# A minibinder on the loops and helices of a phosphoesterase

The surface covered by this 94-residue minibinder is a patchwork of loops and helices, with exposed aromatic rings among charged side chains. It belongs to a phosphoesterase from the Bacteroidota/Chlorobiota group, possibly one domain of a larger protein.

Target sequence: MLIGLIADSHDHVRHIQKAVKIFKERNVELVLHAGDFCSPFTIPPFEGLTLKGVFGNNDGDHYLILQKFSEIGATHLGSFGEVTADQKTIALYHGTDMPITEALEQAGKYDVVVSGHTHEKKVEFVGNTLAVNPGTAHGFDGESSIALLDTDTMDVAFIELN

Starting binder: MKLKEMYEKGQALKSASNEEIEKLLNEIVEEYAPNEEVKELGKKLIEEAKNGKYDTSYYDNYKIPEGEDEDDDIYYILLGILQRSLYIYYKIRR

Here is the predicted structure of the unmutated complex.
């Protein structure tokens, strides 16, 4: 199963549109957004994808964001979510509190932990858990990325949005 | 360059005092609004929040245009800064 990973899009609608186009072209079956969308108007571009998301620390009006999720048939998991995909157990958490991210990565109960917040790409094993950060989609500092996770191989590929 | 500057200014608002927020938001609107219509919208939203009103229709009903250029990117970032800052301003002050 191919999973799209995106985080920290920060109202950069052009980069969100690029990410969505890539996810559709690659036939991604699930998109996980680790938070910091940030505004309700960034949600409609995801229509047609199977989207699951969590809140980041910069997400704006939570009520309107949840309303937009519902309108496109997406699933919002609140502040933290557990997702099962292709028999893999995935933790989805923005990463606002680094000790919480570290605890999730070290717990030994997840196949994958997906986080954002740091704006830094990460792919590393912590014991048997794959810790992934897709980087920052907004790219205001020059670098921008999304990621593709293949659950059959546990490989992660980064794609620049620039 | 503009998008980075706007992002940094938006982040700096988190540490601004309640007295400074209105002034700083008006300065951001004046500097970055891509046209007079957006400038007037920004001023209106700030004034409504100052008077204890927060109308979400401006953020909820906006349609994302196709074939975007940099001015459209600036518009969305500006709208996001306003939405988040005025939401905090309205909630904190009320």
């Amino acid at each position: 199963m191919l999973i799209g990973l995106i985080a920290d899009s920060h109202d950069h609608v052009r980069h969100i549109q690029k990410a969505v186009k890539i996810f559709k072209e690659r036939n991604v079956e699930l998109v996980l957004h680790a938070g910091d969308f940030c505004s309700p108007f960034t949600i409609p571009p995801f229509e047609g994808l199977t989207l699951k998301g969590v809140f980041g620390n910069n997400d704006g009006d939570h009520y309107l964001i949840l309303q937009k999720f519902s309108e496109i048939g997406a699933t919002h998991l609140g502040s933290f979510g557990e997702v099962t995909a292709d028999q893999k157990t995935i933790a989805l958490y923005h990463g606002t509190d680094m000790p919480i991210t570290e605890a999730l990565e070290q717990a030994g109960k997840y196949d994958v932990v997906v986080s954002g917040h740091t704006h830094e790409k990460k792919v590393e094993f912590v014991g048997n858990t794959l810790a992934v950060n897709p980087g920052t989609a907004h790219g205001f500092d020059g670098e921008s990325s999304i990621a593709l996770l293949d659950t059959d191989t546990m490989d992660v590929a980064f794609i620049e949005l620039n | 360059m503009k998008l980075k500057e706007m992002y940094e200014k938006g982040q700096a608002l988190k540490s601004a005092s309640n007295e400074e927020i209105e002034k700083l938001l008006n300065e951001i609107v004046e500097e970055y609004a891509p046209n007079e219509e957006v400038k007037e919208l920004g001023k209106k939203l700030i004034e409504e929040a100052k008077n204890g009103k927060y109308d979400t229709s401006y953020y909820d009903n906006y349609k994302i245009p196709e074939g975007e250029d940099e001015d459209d990117d600036i518009y969305y970032i500006l709208l996001g800064i306003l939405q988040r800052s005025l939401y905090i301003y309205y909630k904190i002050r009320r």

All structures and outcomes here are computed predictions, with no binding measurements behind them. Each round makes substitutions in the template, the best design so far, and is compared with it.

## Contacts with the target's Phe140, Val13 and Phe41

Round 1 combines Tyr7Ser and Ile77His. The binder's Tyr7 lies against the target's His10, His138 and Phe140, and Ile77 against its Asp11 and Phe140. The pair is predicted to weaken binding and is dropped. Both new residues contact only Phe140, and serine probably cannot cover the surface that the ring did.

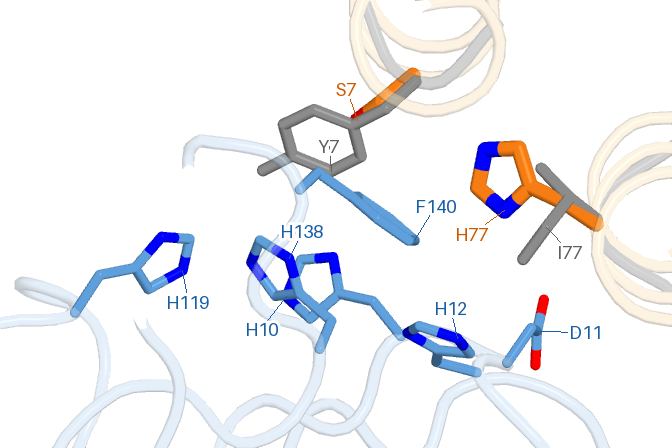
Ile77His and Tyr7Ser near the target's His10, Asp11, His138 and Phe140, with old side chains gray, new ones orange and target residues blue. Only one of the repeated predictions is pictured each time, with dashes for its possible hydrogen bonds; the text counts only contacts that most of the models share.

Round 2 tries Leu3Val, at a contact with the target's Phe140, and Ile64Leu, in a loop resting on its Val13 and Pro45. Predicted affinity falls, so the template stays. Val3 still meets Phe140, while the binder's Leu64 trades Pro45 for the target's Gln17, perhaps a less suitable partner for a hydrocarbon.

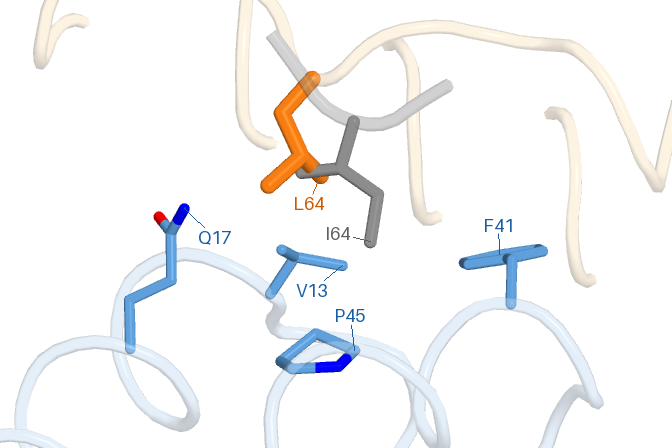
Ile64Leu beside the target's Val13, Gln17 and Pro45.

In round 3, Ile64Tyr alters that same loop contact, and Asp73Trp replaces a salt bridge to the target's Arg14. The modelled interaction gets much weaker, and both are discarded. Tyr64 adds the target's Pro44 and a hydrogen bond to its Phe41 backbone, and Trp73 spreads over its Val13, Arg14 and Gln17. The extra packing may not repay the lost charge pair, even though the binder's Glu68 now bridges to Arg14.

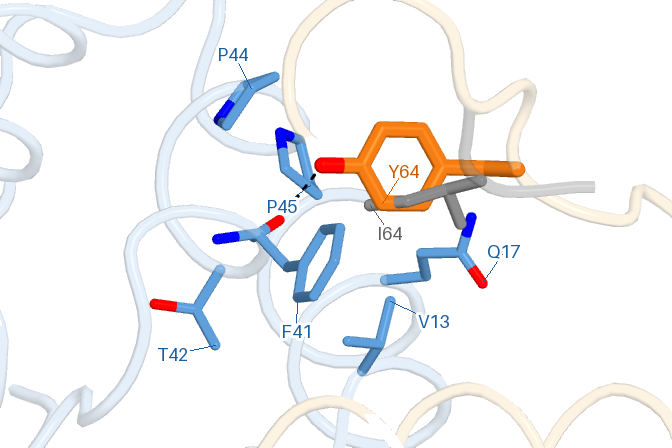
Ile64Tyr among the target's Val13, Phe41, Pro44 and Pro45.

Round 4 pairs Tyr76Ile with Gly80Tyr in binder helix 5. Tyr76 covers the target's Val13 and Phe41, while Gly80 just grazes its Asp11, Ser39 and Phe41. A large predicted loss rules the pair out. Ile76 hardly reaches Val13, Tyr80 presses on the residues that glycine grazed, and the binder shifts position. A ring may be too bulky where the helix passes so close.

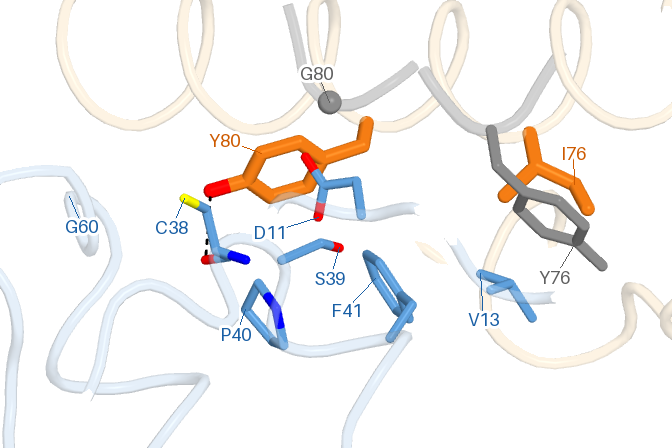
Gly80Tyr and Tyr76Ile facing the target's Asp11, Val13, Ser39 and Phe41.

Round 5 makes Gln11His, Glu68Lys and Leu79Phe. The first two old residues brush the target's Asn58 and Arg14, respectively, and Leu79 sits against its Phe41. This variant is a poorer predicted binder and is set aside. The light contacts stay light, but Phe79 scarcely meets Phe41. Lost packing could contribute, as could placing a lysine near an arginine.

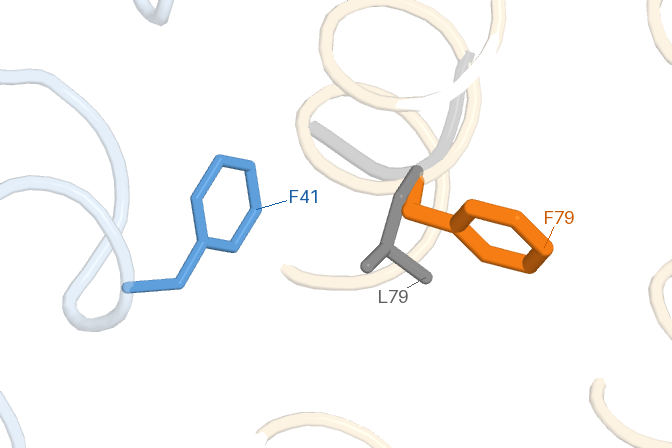
Leu79Phe next to the target's Phe41.

## The patch around the target's Pro40 and Asp61

Round 6 introduces Asp60Thr, Lys63Pro and Gln83His. The binder's Asp60 forms a salt bridge with the target's Lys68, Lys63 has no lasting contact, and Gln83 skims the target's Ser39, Pro40, Gly60 and Asp61. Predicted affinity rises, and all three enter the template. His83 settles onto that patch and hydrogen-bonds to the Asp61 backbone. Thr60 nestles against the target's Pro40, Leu64 and Lys68, with a backbone hydrogen bond to the lysine. Closer packing plausibly outweighs the salt bridge, and Pro63, still without contacts, may stiffen its loop.

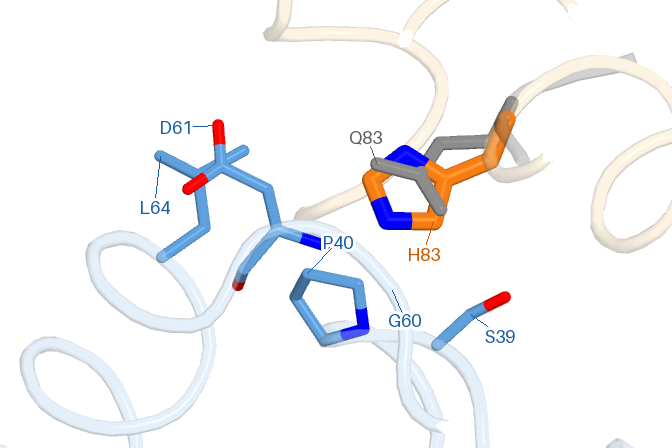
Gln83His at the target's Ser39, Pro40, Gly60 and Asp61.

Round 7 tests Tyr62Phe, which lies on the target's Pro44 and Pro45, with His83Gln, reversing the change at the Ser39 patch. The modelled interaction weakens, and the template is retained. Neither new residue holds a contact. This is consistent with a useful role for histidine, though the loop contact disappears too.

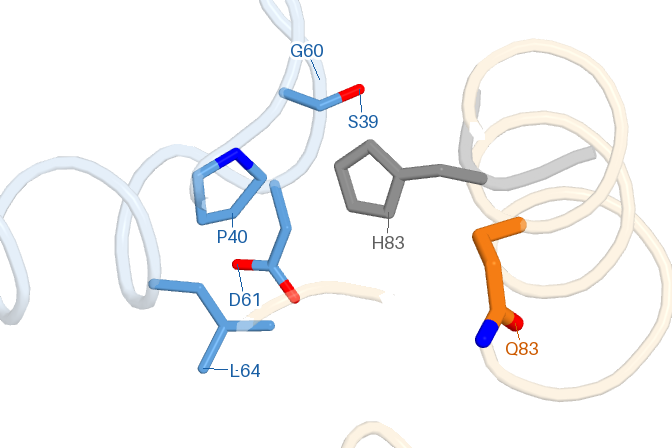
His83Gln near the target's Ser39, Pro40, Gly60 and Asp61.

In round 8, Leu3Val returns at the target's Phe140, alongside Arg84Asp. The binder's Arg84 pairs with the target's Asp11 and leans on its Cys38. The result is a far poorer predicted binder, which is not kept. Val3 retains its contact, but Asp84 only grazes the target's Gly60. Replacing a salt bridge with an acid near another acid is the likely cost.

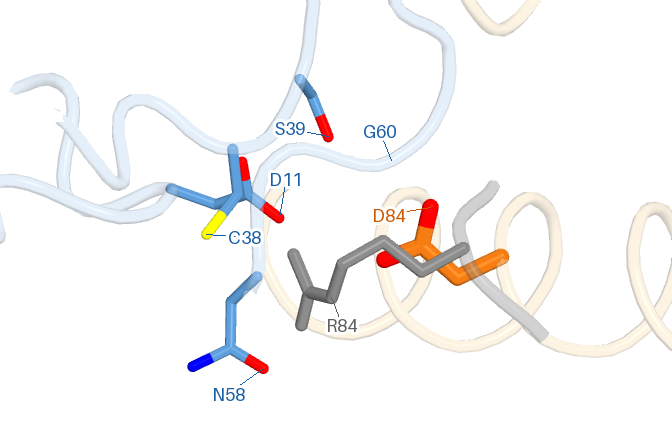
Arg84Asp near the target's Asp11, Cys38 and Gly60.

Round 9 applies Glu68Asp and Tyr87Asn, whose old side chains rest on the target's Arg14 and Asp61, respectively. Together they are predicted to weaken binding, leaving the template unchanged. Asp68 gains a salt bridge to Arg14, and Asn87 a hydrogen bond to the target's Gly60 backbone. However, the binder's Thr60 and His83 both leave the target's Pro40, suggesting that the new polar bonds do not make up for lost packing.

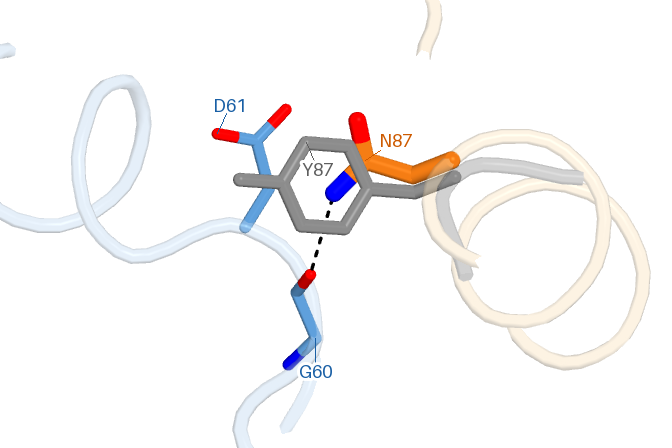
Tyr87Asn beside the target's Gly60 and Asp61.

## The binder's helix 5 and the segment before it

Round 10 brings Tyr62Pro, at the target's Pro44 and Pro45, and Ile77Val, at its Asp11 and Phe140. The pair gives a predicted gain and joins the template. Pro62 lies on the target's Phe41, Val77 keeps only Phe140, and the binder's Asn61 gains a hydrogen bond to the target's Lys68. Proline may both shape the loop and offer a good surface for the aromatic ring.

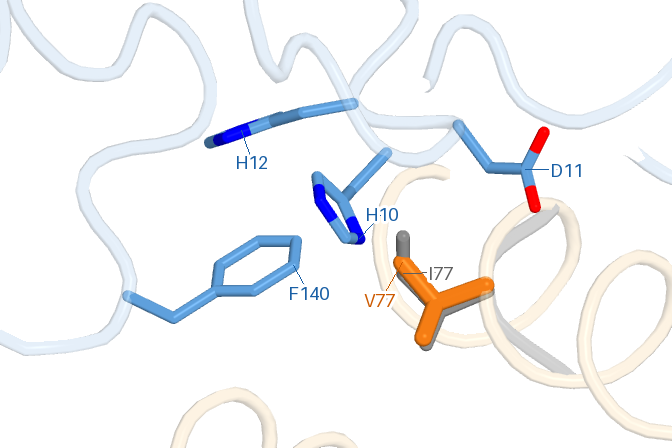
Ile77Val near the target's Asp11 and Phe140.

Round 11 combines Glu68Tyr, Glu70Trp and Arg84Leu. The binder's Glu68 has a backbone hydrogen bond with the target's Arg14, which Glu70 brushes, while Arg84 in this template hydrogen-bonds to the target's Asn57 and Asn58. Predicted affinity falls sharply, and the variant is rejected. No reliable bound arrangement emerges, so new contacts cannot be read. Leucine cannot make arginine's side-chain hydrogen bonds, but the added rings may also be responsible.

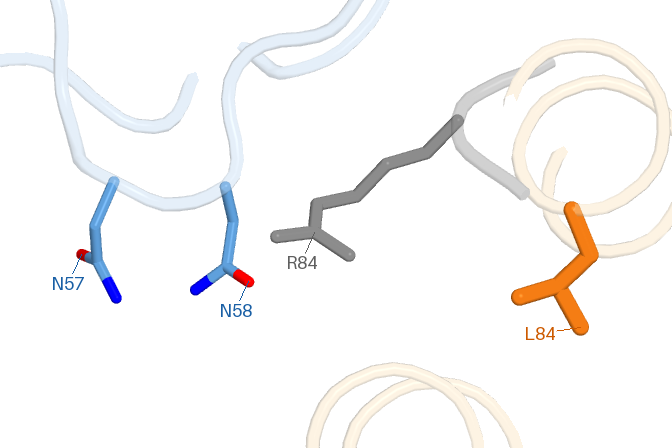
Arg84Leu, with the variant overlaid on the earlier design's pose, near the target's Asn57 and Asn58.

Round 12 makes Glu8Asp, where the glutamate sits close to the target's like-charged Asp141, and Thr60Asp, at its Pro40, Leu64 and Lys68. A predicted loss follows, and neither is adopted. Asp8 makes no lasting contact, and the binder's Asp60 touches the patch only lightly, without its original salt bridge. Threonine's methyl group probably suits this largely nonpolar spot better.

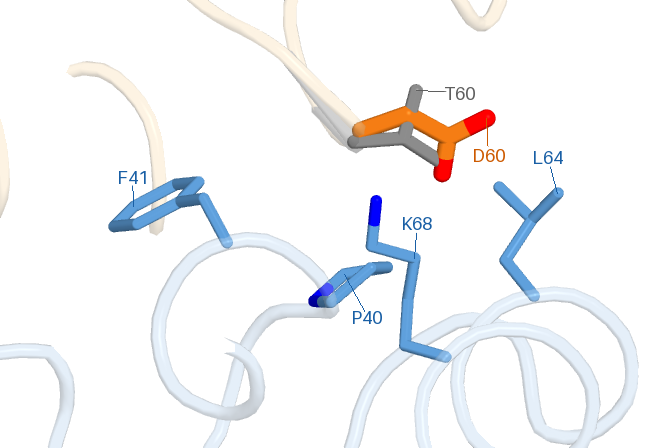
Thr60Asp facing the target's Pro40, Phe41, Leu64 and Lys68.

Round 13 groups Leu3Val, Asn61Ile and Tyr76Leu. Leu3 contacts the target's Phe140, Asn61 hydrogen-bonds to its Lys68, and Tyr76 covers its Val13 and Phe41. The modelled interaction gets weaker, so the template stands. Val3 and Leu76 keep their partners, but Ile61 loses the hydrogen bond. That loss and the smaller side chains could each contribute.

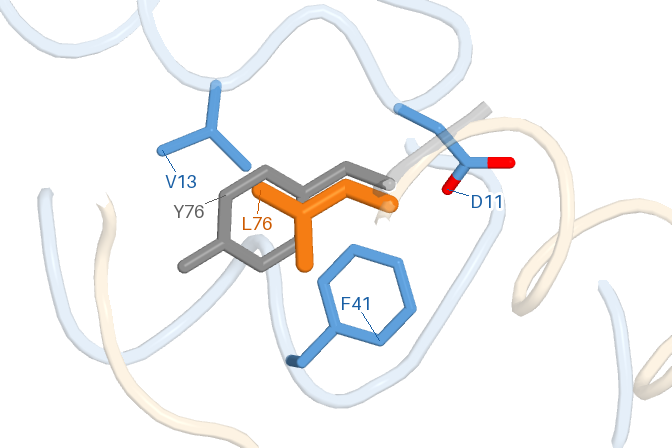
Tyr76Leu against the target's Val13 and Phe41.

Round 14 tries Thr60Tyr, at the target's Pro40, Leu64 and Lys68, with Tyr76His, at its Val13 and Phe41. These are predicted to weaken binding greatly and go no further. Both keep their partners, and Tyr60 also reaches the target's Gln67 and hydrogen-bonds to its Glu71. Yet the binder's Tyr59 loses its backbone hydrogen bond with Phe41. The bulk may displace helix 4, while histidine offers a less hydrophobic cover than tyrosine.

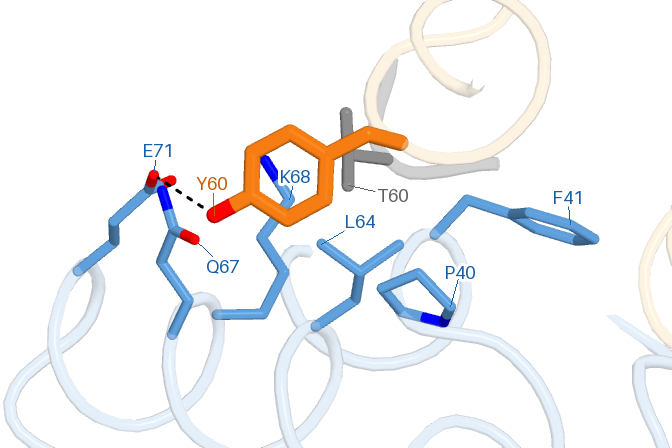
Thr60Tyr among the target's Pro40, Leu64, Gln67, Lys68 and Glu71.

## Around the target's Phe140 loop

Round 15 pairs Met1Asn, at a binder terminus without lasting contacts, with Asp72Asn, whose aspartate grazes the target's Arg14. The variant is a better predicted binder and becomes the template. Asn1 hydrogen-bonds to the target's Phe140 backbone, the binder's Lys4 regains a salt bridge with the target's Asp141, and Asn72 holds no contact. Anchoring the start of helix 1 is a plausible explanation.

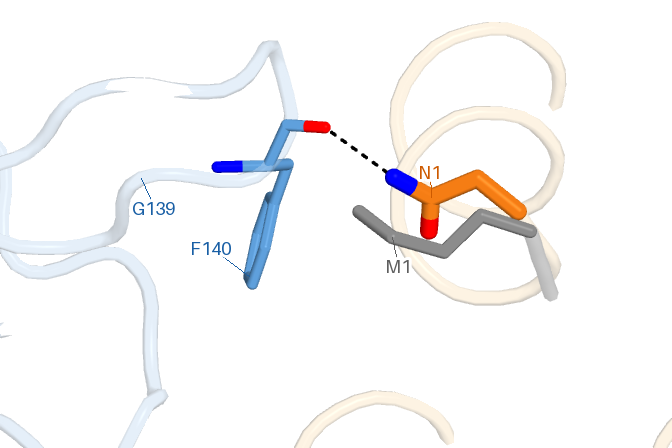
Met1Asn beside the target's Gly139 and Phe140.

Round 16 makes Pro62Glu and Val77Leu, whose old residues lie on the target's Phe41 and Phe140, respectively. Predicted affinity drops, and both are left out. Glu62 moves to the target's Pro44, and Leu77 stays on Phe140, but the polar bonds from the binder's Asn1, Lys4 and Asn61 vanish. A looser loop or a bulkier residue at 77 may unsettle these neighbors.

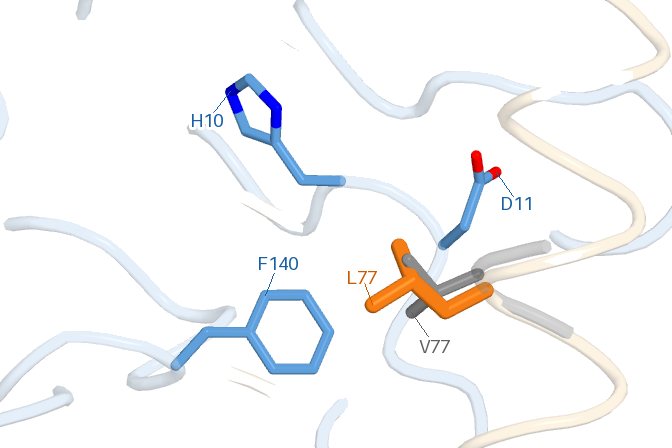
Val77Leu near the target's His10, Asp11 and Phe140.

## What this surface favors

The best design is the round 15 template, carrying Met1Asn, Asp60Thr, Tyr62Pro, Lys63Pro, Asp72Asn, Ile77Val and Gln83His. It is a far better predicted binder than the start, with a confidently modelled interface.

Final binder: NKLKEMYEKGQALKSASNEEIEKLLNEIVEEYAPNEEVKELGKKLIEEAKNGKYDTSYYTNPPIPEGEDEDNDIYYVLLGILHRSLYIYYKIRR

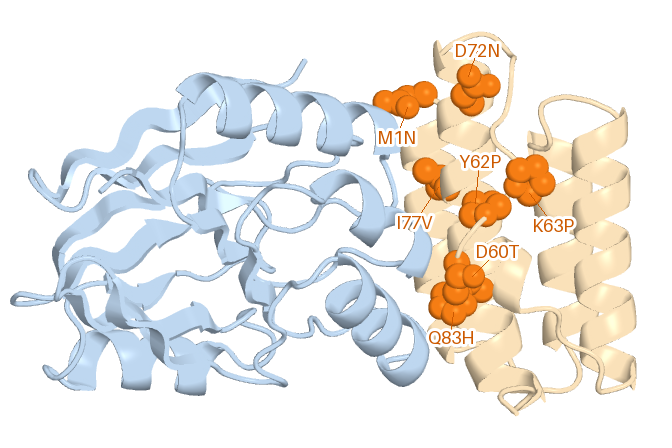
The final complex, with the target pale blue, the binder pale orange and side chains that differ from the start as orange spheres.

Because substitutions always came in groups, preferences at single positions remain inferences. The predictions favor nonpolar cover for the target's two exposed phenylalanines: binder Leu3, Tyr7 and a compact Val77 on Phe140, and Pro62, Tyr76 and Leu79 on Phe41. Around the target's Pro40 and Asp61, they favor a small Thr60 and the rings of His83 and Tyr87.

The favored polar contacts join binder Arg84 to target Asp11, Asp73 to Arg14, Lys4 to Asp141, Asn61 to Lys68, and Asn1 to the Phe140 backbone. The predictions argue against large rings at binder positions 60, 73 and 80, against smaller replacements for Tyr76, and against giving up the positive charge at 84.